# Mutating a minibinder against the iron-binding protein IscA

IscA, here from Pseudomonadota, is a small iron-binding protein involved in assembling iron–sulfur clusters. The site considered here combines short helices, strands and loops, with aromatic side chains lying among polar and charged ones.

Target sequence: MTVKLTESAAHRVASYLQKRGHGVGLRVGVKKTGCSGYAYQLDYADQVEDGDVVFEDRGVKLIVDNSSLPFVDGTEVDFVKDGLNEAFRFRNPNAKGECGCGESFNV

Starting binder, a helical design of 67 residues: SPRREAMRYMLKSFGLDEDEALNDPAVRARAIRELDAAMRHMGPFLPEERRDDFEFAREVLEAAARQ

This is the structural model for those sequences.
């Protein structure tokens, strides 16, 4: 089971953590949305907690709570610029599409 | 087993306890609804192995209902 970053995503995370001055990596998870929906969630993490699994890719730690692993396993996190918009996106090479919902956040 | 562990974690992410879902019909019905909702909303974007984990969990709960 793995979670990975593109080079673009890794660079964005590393740059933000350096500017922020603290943090150990990117937390990747799933949250319930309203209306019985589910979405990917990204946060910058200051520490690894009990029950976390840590992956490392391109020099960036990816921290996943055990309860999120079944949802995020096999996912690649990308950072995409499209004109004026910048967003993290989740891609899964073993699925038919990619999902942008629930994973955008300001960096 | 990894698949049973995945079921426990999926249920935990819904705020549900595995033992309660197996033994309480109301909790089991809610667990099945949450699995169906997650599969509906995230399923197209999940790897086949993860979709198999959802199907496994659903079958275990349905088998518990038939006892």
């Amino acid at each position: 089971m793995t979670v990975k970053l593109t080079e673009s995503a890794a660079h964005r995370v590393a740059s933000y953590l350096q500017k922020r001055g603290h943090g150990v990596g990117l937390r990747v998870g799933v949250k319930k949305t309203g209306c019985s929906g589910y979405a990917y969630q990204l946060d910058y993490a200051d520490q690894v907690e009990d029950g976390d699994v840590v992956f490392e890719d391109r020099g960036v730690k990816l921290i996943v709570d055990n309860s999120s692993l079944p949802f995020v396993d096999g996912t690649e996190v990308d950072f995409v610029k499209d004109g004026l918009n910048e967003a993290f996106r989740f891609r899964n090479p073993n699925a038919k599409g990619e999902c942008g919902c629930g994973e955008s956040f300001n960096v | 087993s990894p698949r049973r562990e995945a079921m426990r974690y999926m249920l935990k992410s819904f705020g549900l306890d595995e033992d309660e879902a197996l033994n309480d019909p109301a909790v089991r019905a809610r667990a099945i609804r949450e699995l169906d909702a997650a599969m509906r909303h995230m399923g197209p974007f999940l790897p086949e192995e993860r979709r198999d984990d959802f199907e496994f969990a659903r079958e275990v709960l349905e088998a518990a209902a038939r006892q």

All structures and outcomes here are computed predictions, and none has been measured at the bench. Each variant is compared with its parent, the best design up to that point. The starting binder has no reliably predicted position on the target.

## H41S

Serine replaces His41 in the binder's third helix, whose contacts cannot be assigned in the starting design. With H41S, the binder is expected to bind less tightly, so the parent stays. Neither design docks convincingly, leaving no structural explanation.

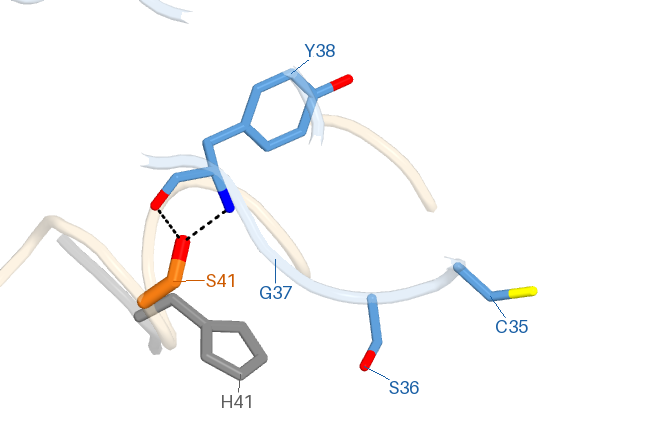
H41S with target Cys35, Ser36, Gly37 and Tyr38, the old side chain in gray, the new one in orange and target residues in blue. Each close-up shows one of several predicted models, with close polar atoms joined by dashes; a bond that most other predictions lack is treated as absent in the text.

## L46F

Leu46, a binder loop residue whose partners are likewise unknown, becomes a larger, aromatic phenylalanine. The mutation compromises predicted affinity and is dropped. The binder's placement remains too uncertain to say why.

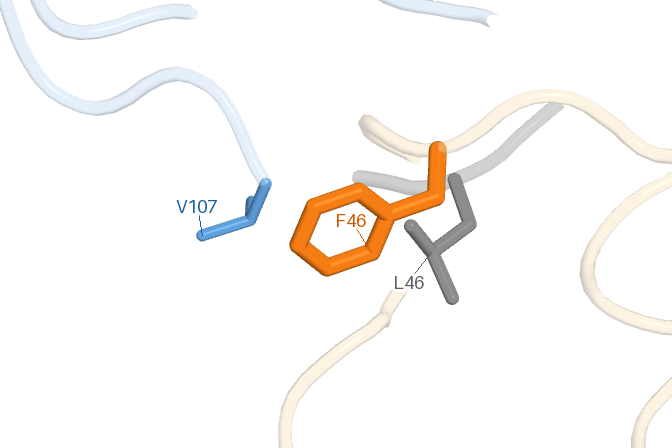
L46F with target Val107, the old binder laid onto the new pose.

## H41T

Binder His41, still without defined contacts, becomes threonine. This weakens modelled binding, and histidine stays. Threonine's branched side chain is generally unfavorable in helices, but there is no dependable complex to interpret.

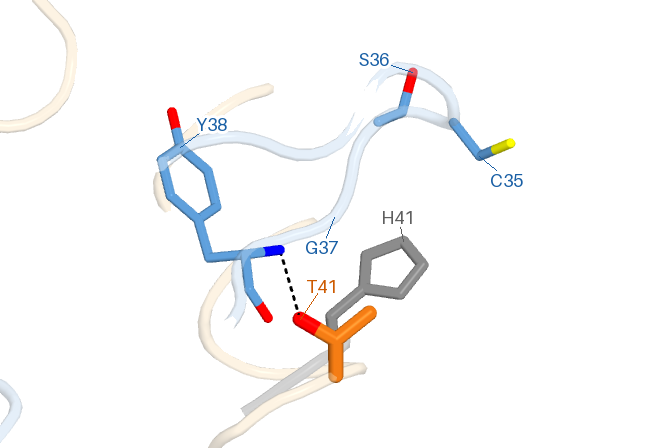
H41T with target Cys35, Ser36, Gly37 and Tyr38.

## M42L

Leucine replaces Met42, another third-helix residue with no assignable contacts. The computed verdict is strongly beneficial, and M42L is carried forward. The binder now takes a defined position, with Leu42 against target Tyr38, Ala39, Tyr40 and Phe71. Both side chains are hydrophobic, but leucine is branched and less flexible, so it may fill this aromatic patch while giving up less freedom of motion.

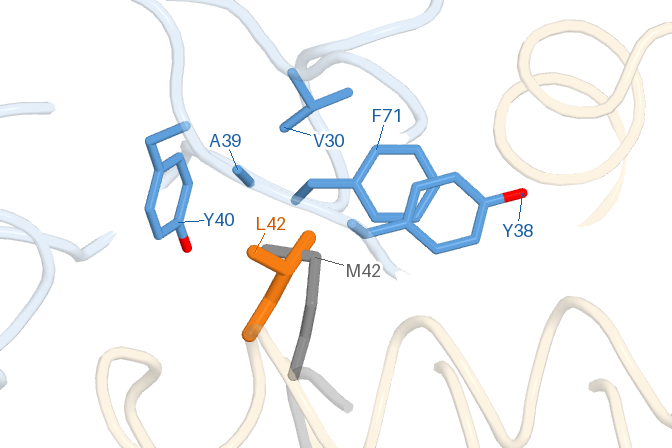
M42L with target Val30, Tyr38, Ala39, Tyr40 and Phe71.

## L46S

In the new parent, binder Leu46 rests against target Phe71, and its backbone hydrogen-bonds to target Asn92. With serine here, the binder is predicted to bind far more weakly than the parent, which is retained. The variant has no settled position, plausibly because a small polar group cannot cover the aromatic ring.

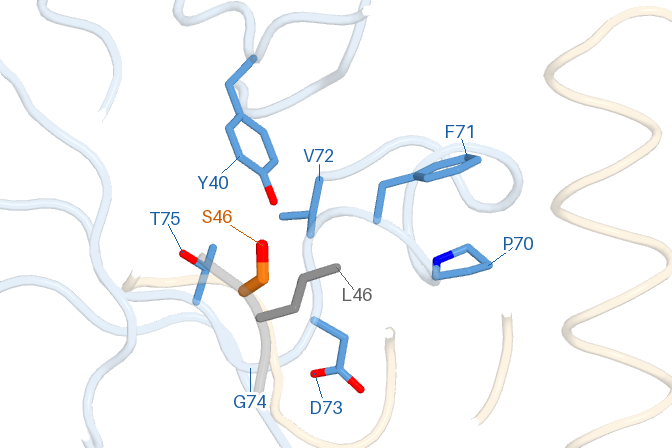
L46S laid onto the parent's pose, with target Tyr40 and Pro70 through Thr75.

## H41M

Binder His41, now touching target Gly37 and Tyr38, becomes methionine. This sharply lowers predicted affinity and is discarded. The complex is no longer well defined, suggesting that a flexible nonpolar chain cannot stand in for histidine's flat, polar ring.

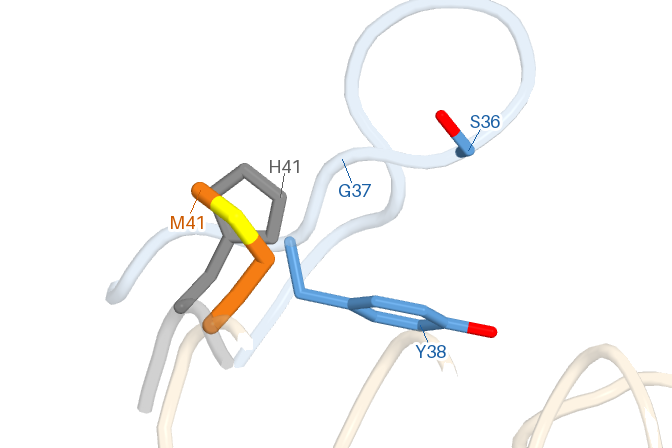
H41M with target Ser36, Gly37 and Tyr38.

## L46A

Alanine trims binder Leu46, the neighbor of target Phe71, to a methyl group. With L46A, the binder is expected to bind much less tightly, and leucine stays. Docking becomes uncertain, as with serine. Since alanine is nonpolar, lost side-chain bulk is the likelier shared cause.

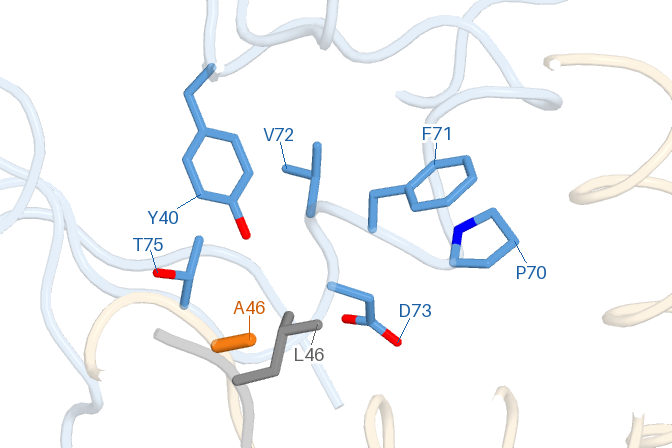
L46A laid onto the parent's pose, with target residues including Tyr40, Phe71 and Val72.

## M10L

Met10, in the binder's first helix, lies against target Pro70 and Phe71 and is changed to leucine. The mutation severely compromises predicted affinity and is not kept. No reliable placement remains. Methionine's reach and flexibility may be needed here, although the same exchange was favorable at position 42: a substitution's value depends on its surroundings.

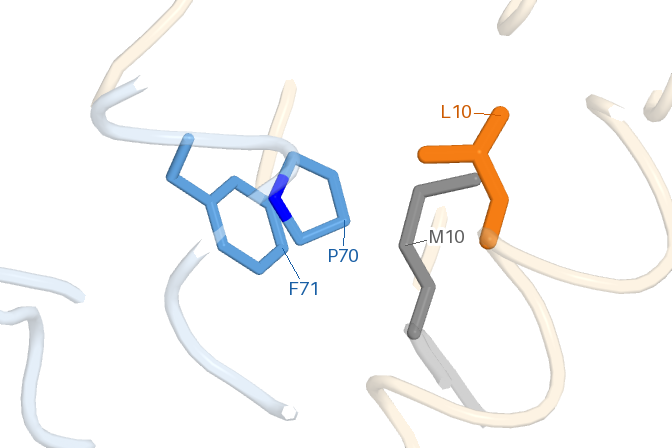
M10L with target Pro70 and Phe71.

## Y9L

Leucine replaces the adjacent binder residue, Tyr9, which contacts target Asn66, Ser67 and Pro70. This greatly strengthens modelled binding, and Y9L joins M42L in the parent. Leu9 touches the same residues, so its partners alone do not explain the gain. A smaller aliphatic side chain may sit more comfortably against this target helix.

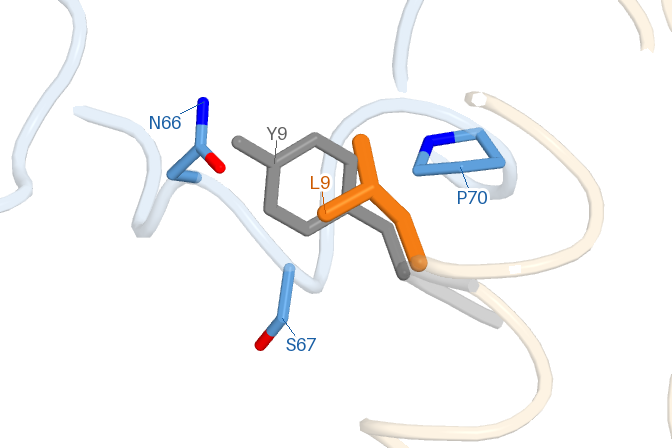
Y9L with target Asn66, Ser67 and Pro70.

## L46H

Histidine takes the place of binder Leu46, which still meets target Phe71 and Asn92. The predicted effect is strongly detrimental, so the parent stands. The variant cannot be placed with confidence. Histidine offers bulk, but its polarity and flat shape probably suit this spot poorly.

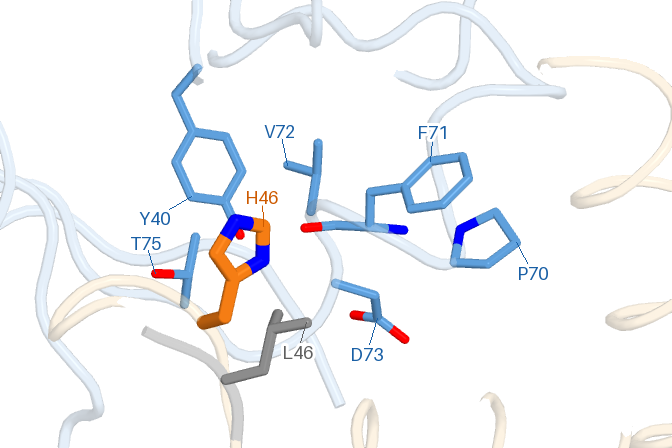
L46H laid onto the parent's pose, with target residues including Tyr40, Phe71 and Asp73.

## L9M

Binder Leu9, against target Asn66, Ser67 and Pro70, becomes methionine. This variant is predicted to bind about as strongly as the parent, which keeps leucine. Met9 retains Ser67 and Pro70 but leaves Asn66, while binder Leu46 picks up target Val72. Position 9 apparently accepts either nonaromatic hydrophobic side chain.

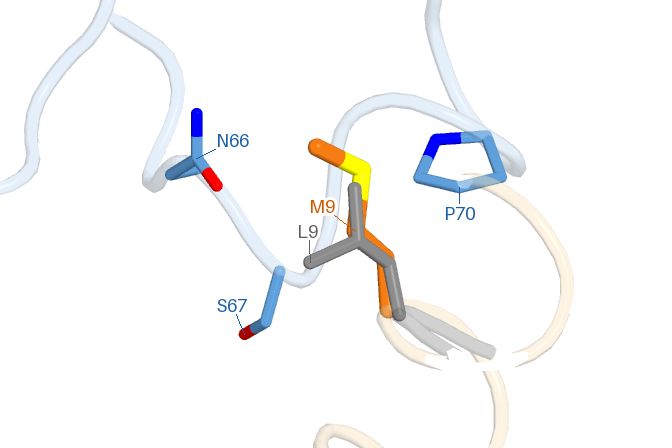
L9M with target Asn66, Ser67 and Pro70.

## F14Y

Phe14, in the binder's first helix, nestles against target Tyr38 and Phe71, and tyrosine adds a hydroxyl to its ring. This greatly lowers predicted affinity and is rejected. The binder loses its defined position. The hydroxyl may crowd the aromatic cluster or become buried without a hydrogen-bond partner.

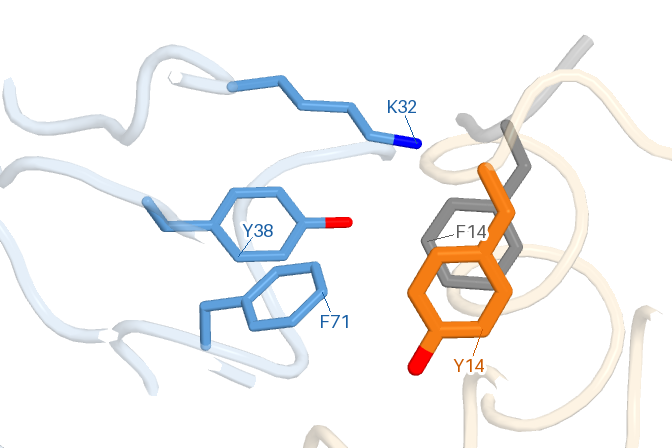
F14Y with target Lys32, Tyr38 and Phe71.

## L46S in the Y9L+M42L parent

Serine again replaces binder Leu46, beside target Phe71 and Asn92, this time with Leu9 present. The binder is expected to bind far less tightly, and the parent is unchanged. Placement is once more unreliable, so the gain at position 9 does not appear to compensate for losing the loop's leucine.

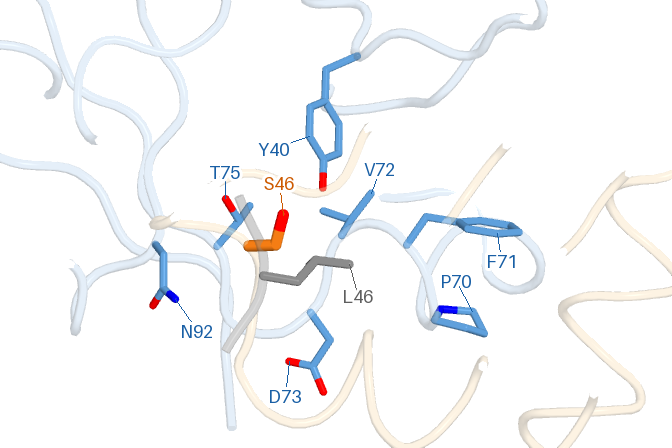
L46S laid onto the parent's pose, with target residues including Tyr40, Phe71 and Asn92.

## L46W

Tryptophan puts a double ring where binder Leu46 touches target Phe71. The mutation badly compromises computed affinity and is set aside. No trustworthy complex emerges. With smaller and larger replacements both faring poorly, this position seems to need leucine's shape as well as its hydrophobicity.

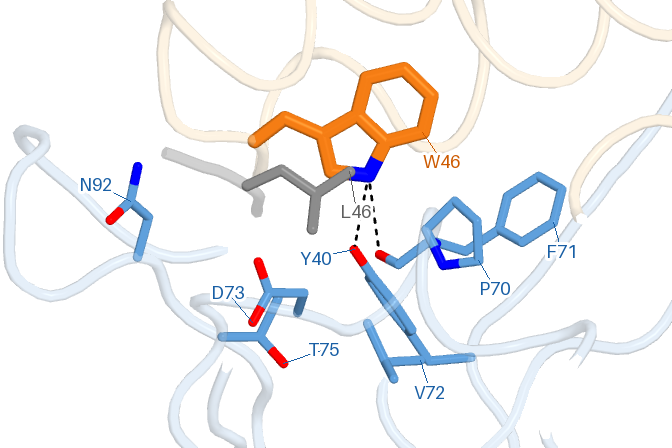
L46W with target residues including Tyr40, Phe71, Val72 and Asn92.

## H41N

In this parent, binder His41 contacts target Gly37 and Tyr38 and hydrogen-bonds to the backbone of target Ser36. Substituting asparagine weakens predicted binding, so histidine remains. Asn41 still touches Gly37 and Tyr38, but its hydrogen bond goes to the Tyr38 backbone. Its planar amide may partly imitate histidine without matching the ring's fit.

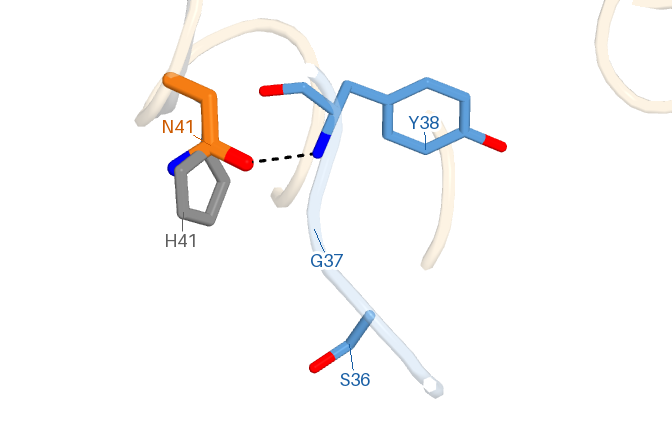
H41N with target Ser36, Gly37 and Tyr38.

## E49W

Glu49, in the binder's fourth helix, touches target Met1 and is replaced by tryptophan. The computed verdict is strongly detrimental, and glutamate stays. Trp49 reaches target Asp73 and Gly74 as well as Met1. Elsewhere, however, binder Leu9 loses target Ser67 and Pro70, and binder Met10 loses target Phe71. The bulky ring may tilt the binder, gaining local contact at the first helix's expense.

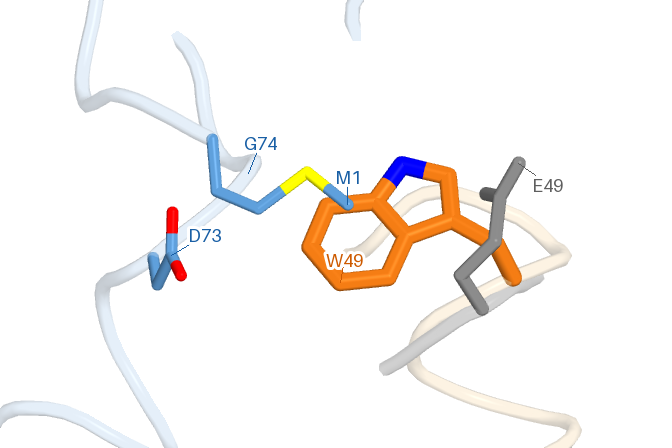
E49W with target Met1, Asp73 and Gly74.

## P47E

Glutamate replaces Pro47, a binder loop residue lying against target Met1 and Gly74. This variant is predicted to bind much more weakly than the parent and is dropped. Glu47 touches and hydrogen-bonds to target Asn94, but brings its negative charge near target Asp73. Binder Phe45 gains target Cys99 while losing Gly102, Glu103 and its backbone hydrogen bond to Thr75. Charge repulsion and a looser loop may both contribute.

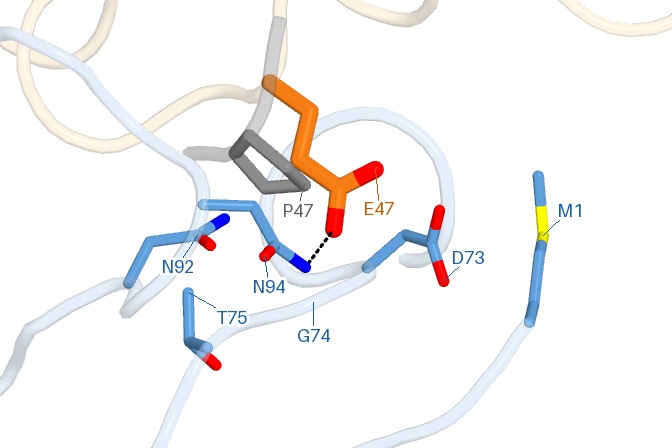
P47E with target Met1, Asp73, Gly74, Thr75, Asn92 and Asn94.

## S13W

Ser13, in the binder's first helix, hydrogen-bonds to the side chain and backbone of target Ser67 and touches target Phe71. Changing it to tryptophan raises predicted affinity, and S13W enters the parent.

Trp13 spreads across target Val30, Lys31, Lys32, Tyr38, Ser67, Ser68 and Phe71, with a hydrogen bond to Ser68. Binder Phe45 and Leu46 gain target Arg91 and Val72, respectively, while binder Arg40 loses a hydrogen bond to the target's Ser36 backbone. The indole probably fills space between the target's strands and helix, outweighing the hydrogen bonds given up.

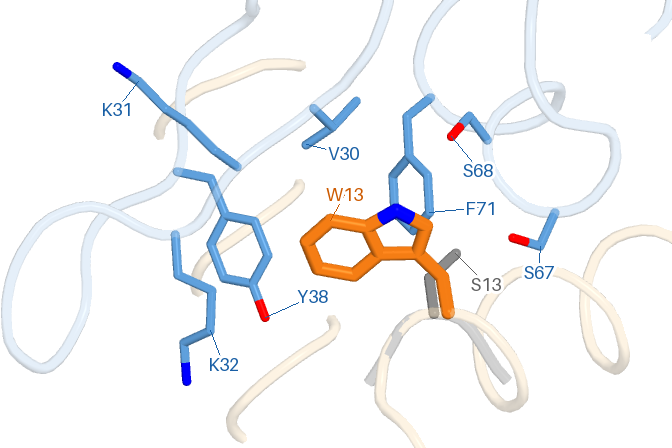
S13W with target Val30, Lys31, Lys32, Tyr38, Ser67, Ser68 and Phe71.

## P47T

Binder Pro47, now contacting target Gly74, becomes threonine. With P47T, the binder is expected to bind far less tightly, so proline stays. Thr47 only grazes target Asp73, Gly74 and Asn92. Binder Ala6 loses target Pro70, and the hydrogen bonds from binder Trp13 to target Ser68 and from the binder's Phe45 backbone to target Thr75 disappear. Both proline replacements break that Thr75 bond, and threonine is uncharged, which suggests that proline matters by holding the loop in shape.

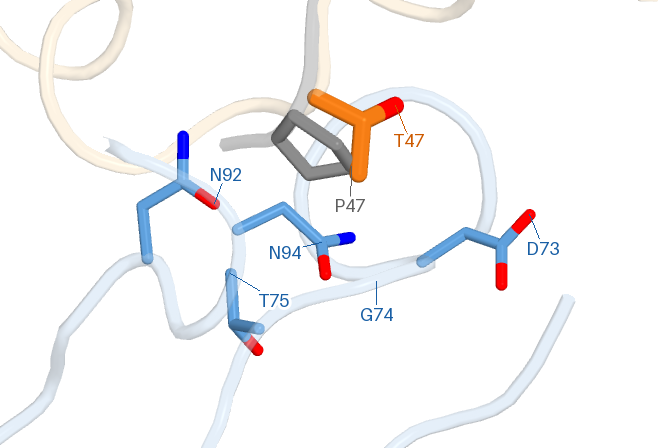
P47T with target Asp73, Gly74, Thr75, Asn92 and Asn94.

## Y9L+S13W+M42L

The best design overall carries Y9L+S13W+M42L. It is predicted to bind far better than the starting binder, with a confidently modelled interface.

Final sequence: SPRREAMRLMLKWFGLDEDEALNDPAVRARAIRELDAAMRHLGPFLPEERRDDFEFAREVLEAAARQ

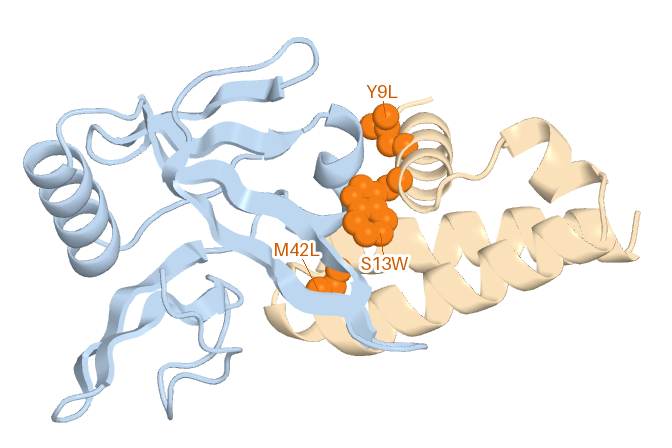
The whole final complex, with the target pale blue, the binder pale orange and side chains that differ from the start as orange spheres.

## What IscA wants from a binder

The predictions favor closely fitted hydrophobic side chains around target Tyr38 and Phe71. On the binder, that means leucine at 42 and 46, methionine at 10, phenylalanine at 14 and tryptophan at 13, where a large ring can also hydrogen-bond. They also favor leucine or methionine over tyrosine at 9, histidine at 41 and proline at 47.

Other contacts in the final model were not tested by mutation. Binder Phe45 lies against target Tyr40, Phe90 and nearby residues, while binder Glu34 and Arg50 form salt bridges with target Lys32 and Asp73, respectively.

The predictions disfavor shrinking or enlarging binder Leu46 or making it polar, adding a hydroxyl at 14, and putting leucine at 10. They also argue against replacing the loop proline, whether with threonine or with an acid near target Asp73, and against tryptophan at 49. Added bulk appears to help only where it fits without pulling the rest of the interface away.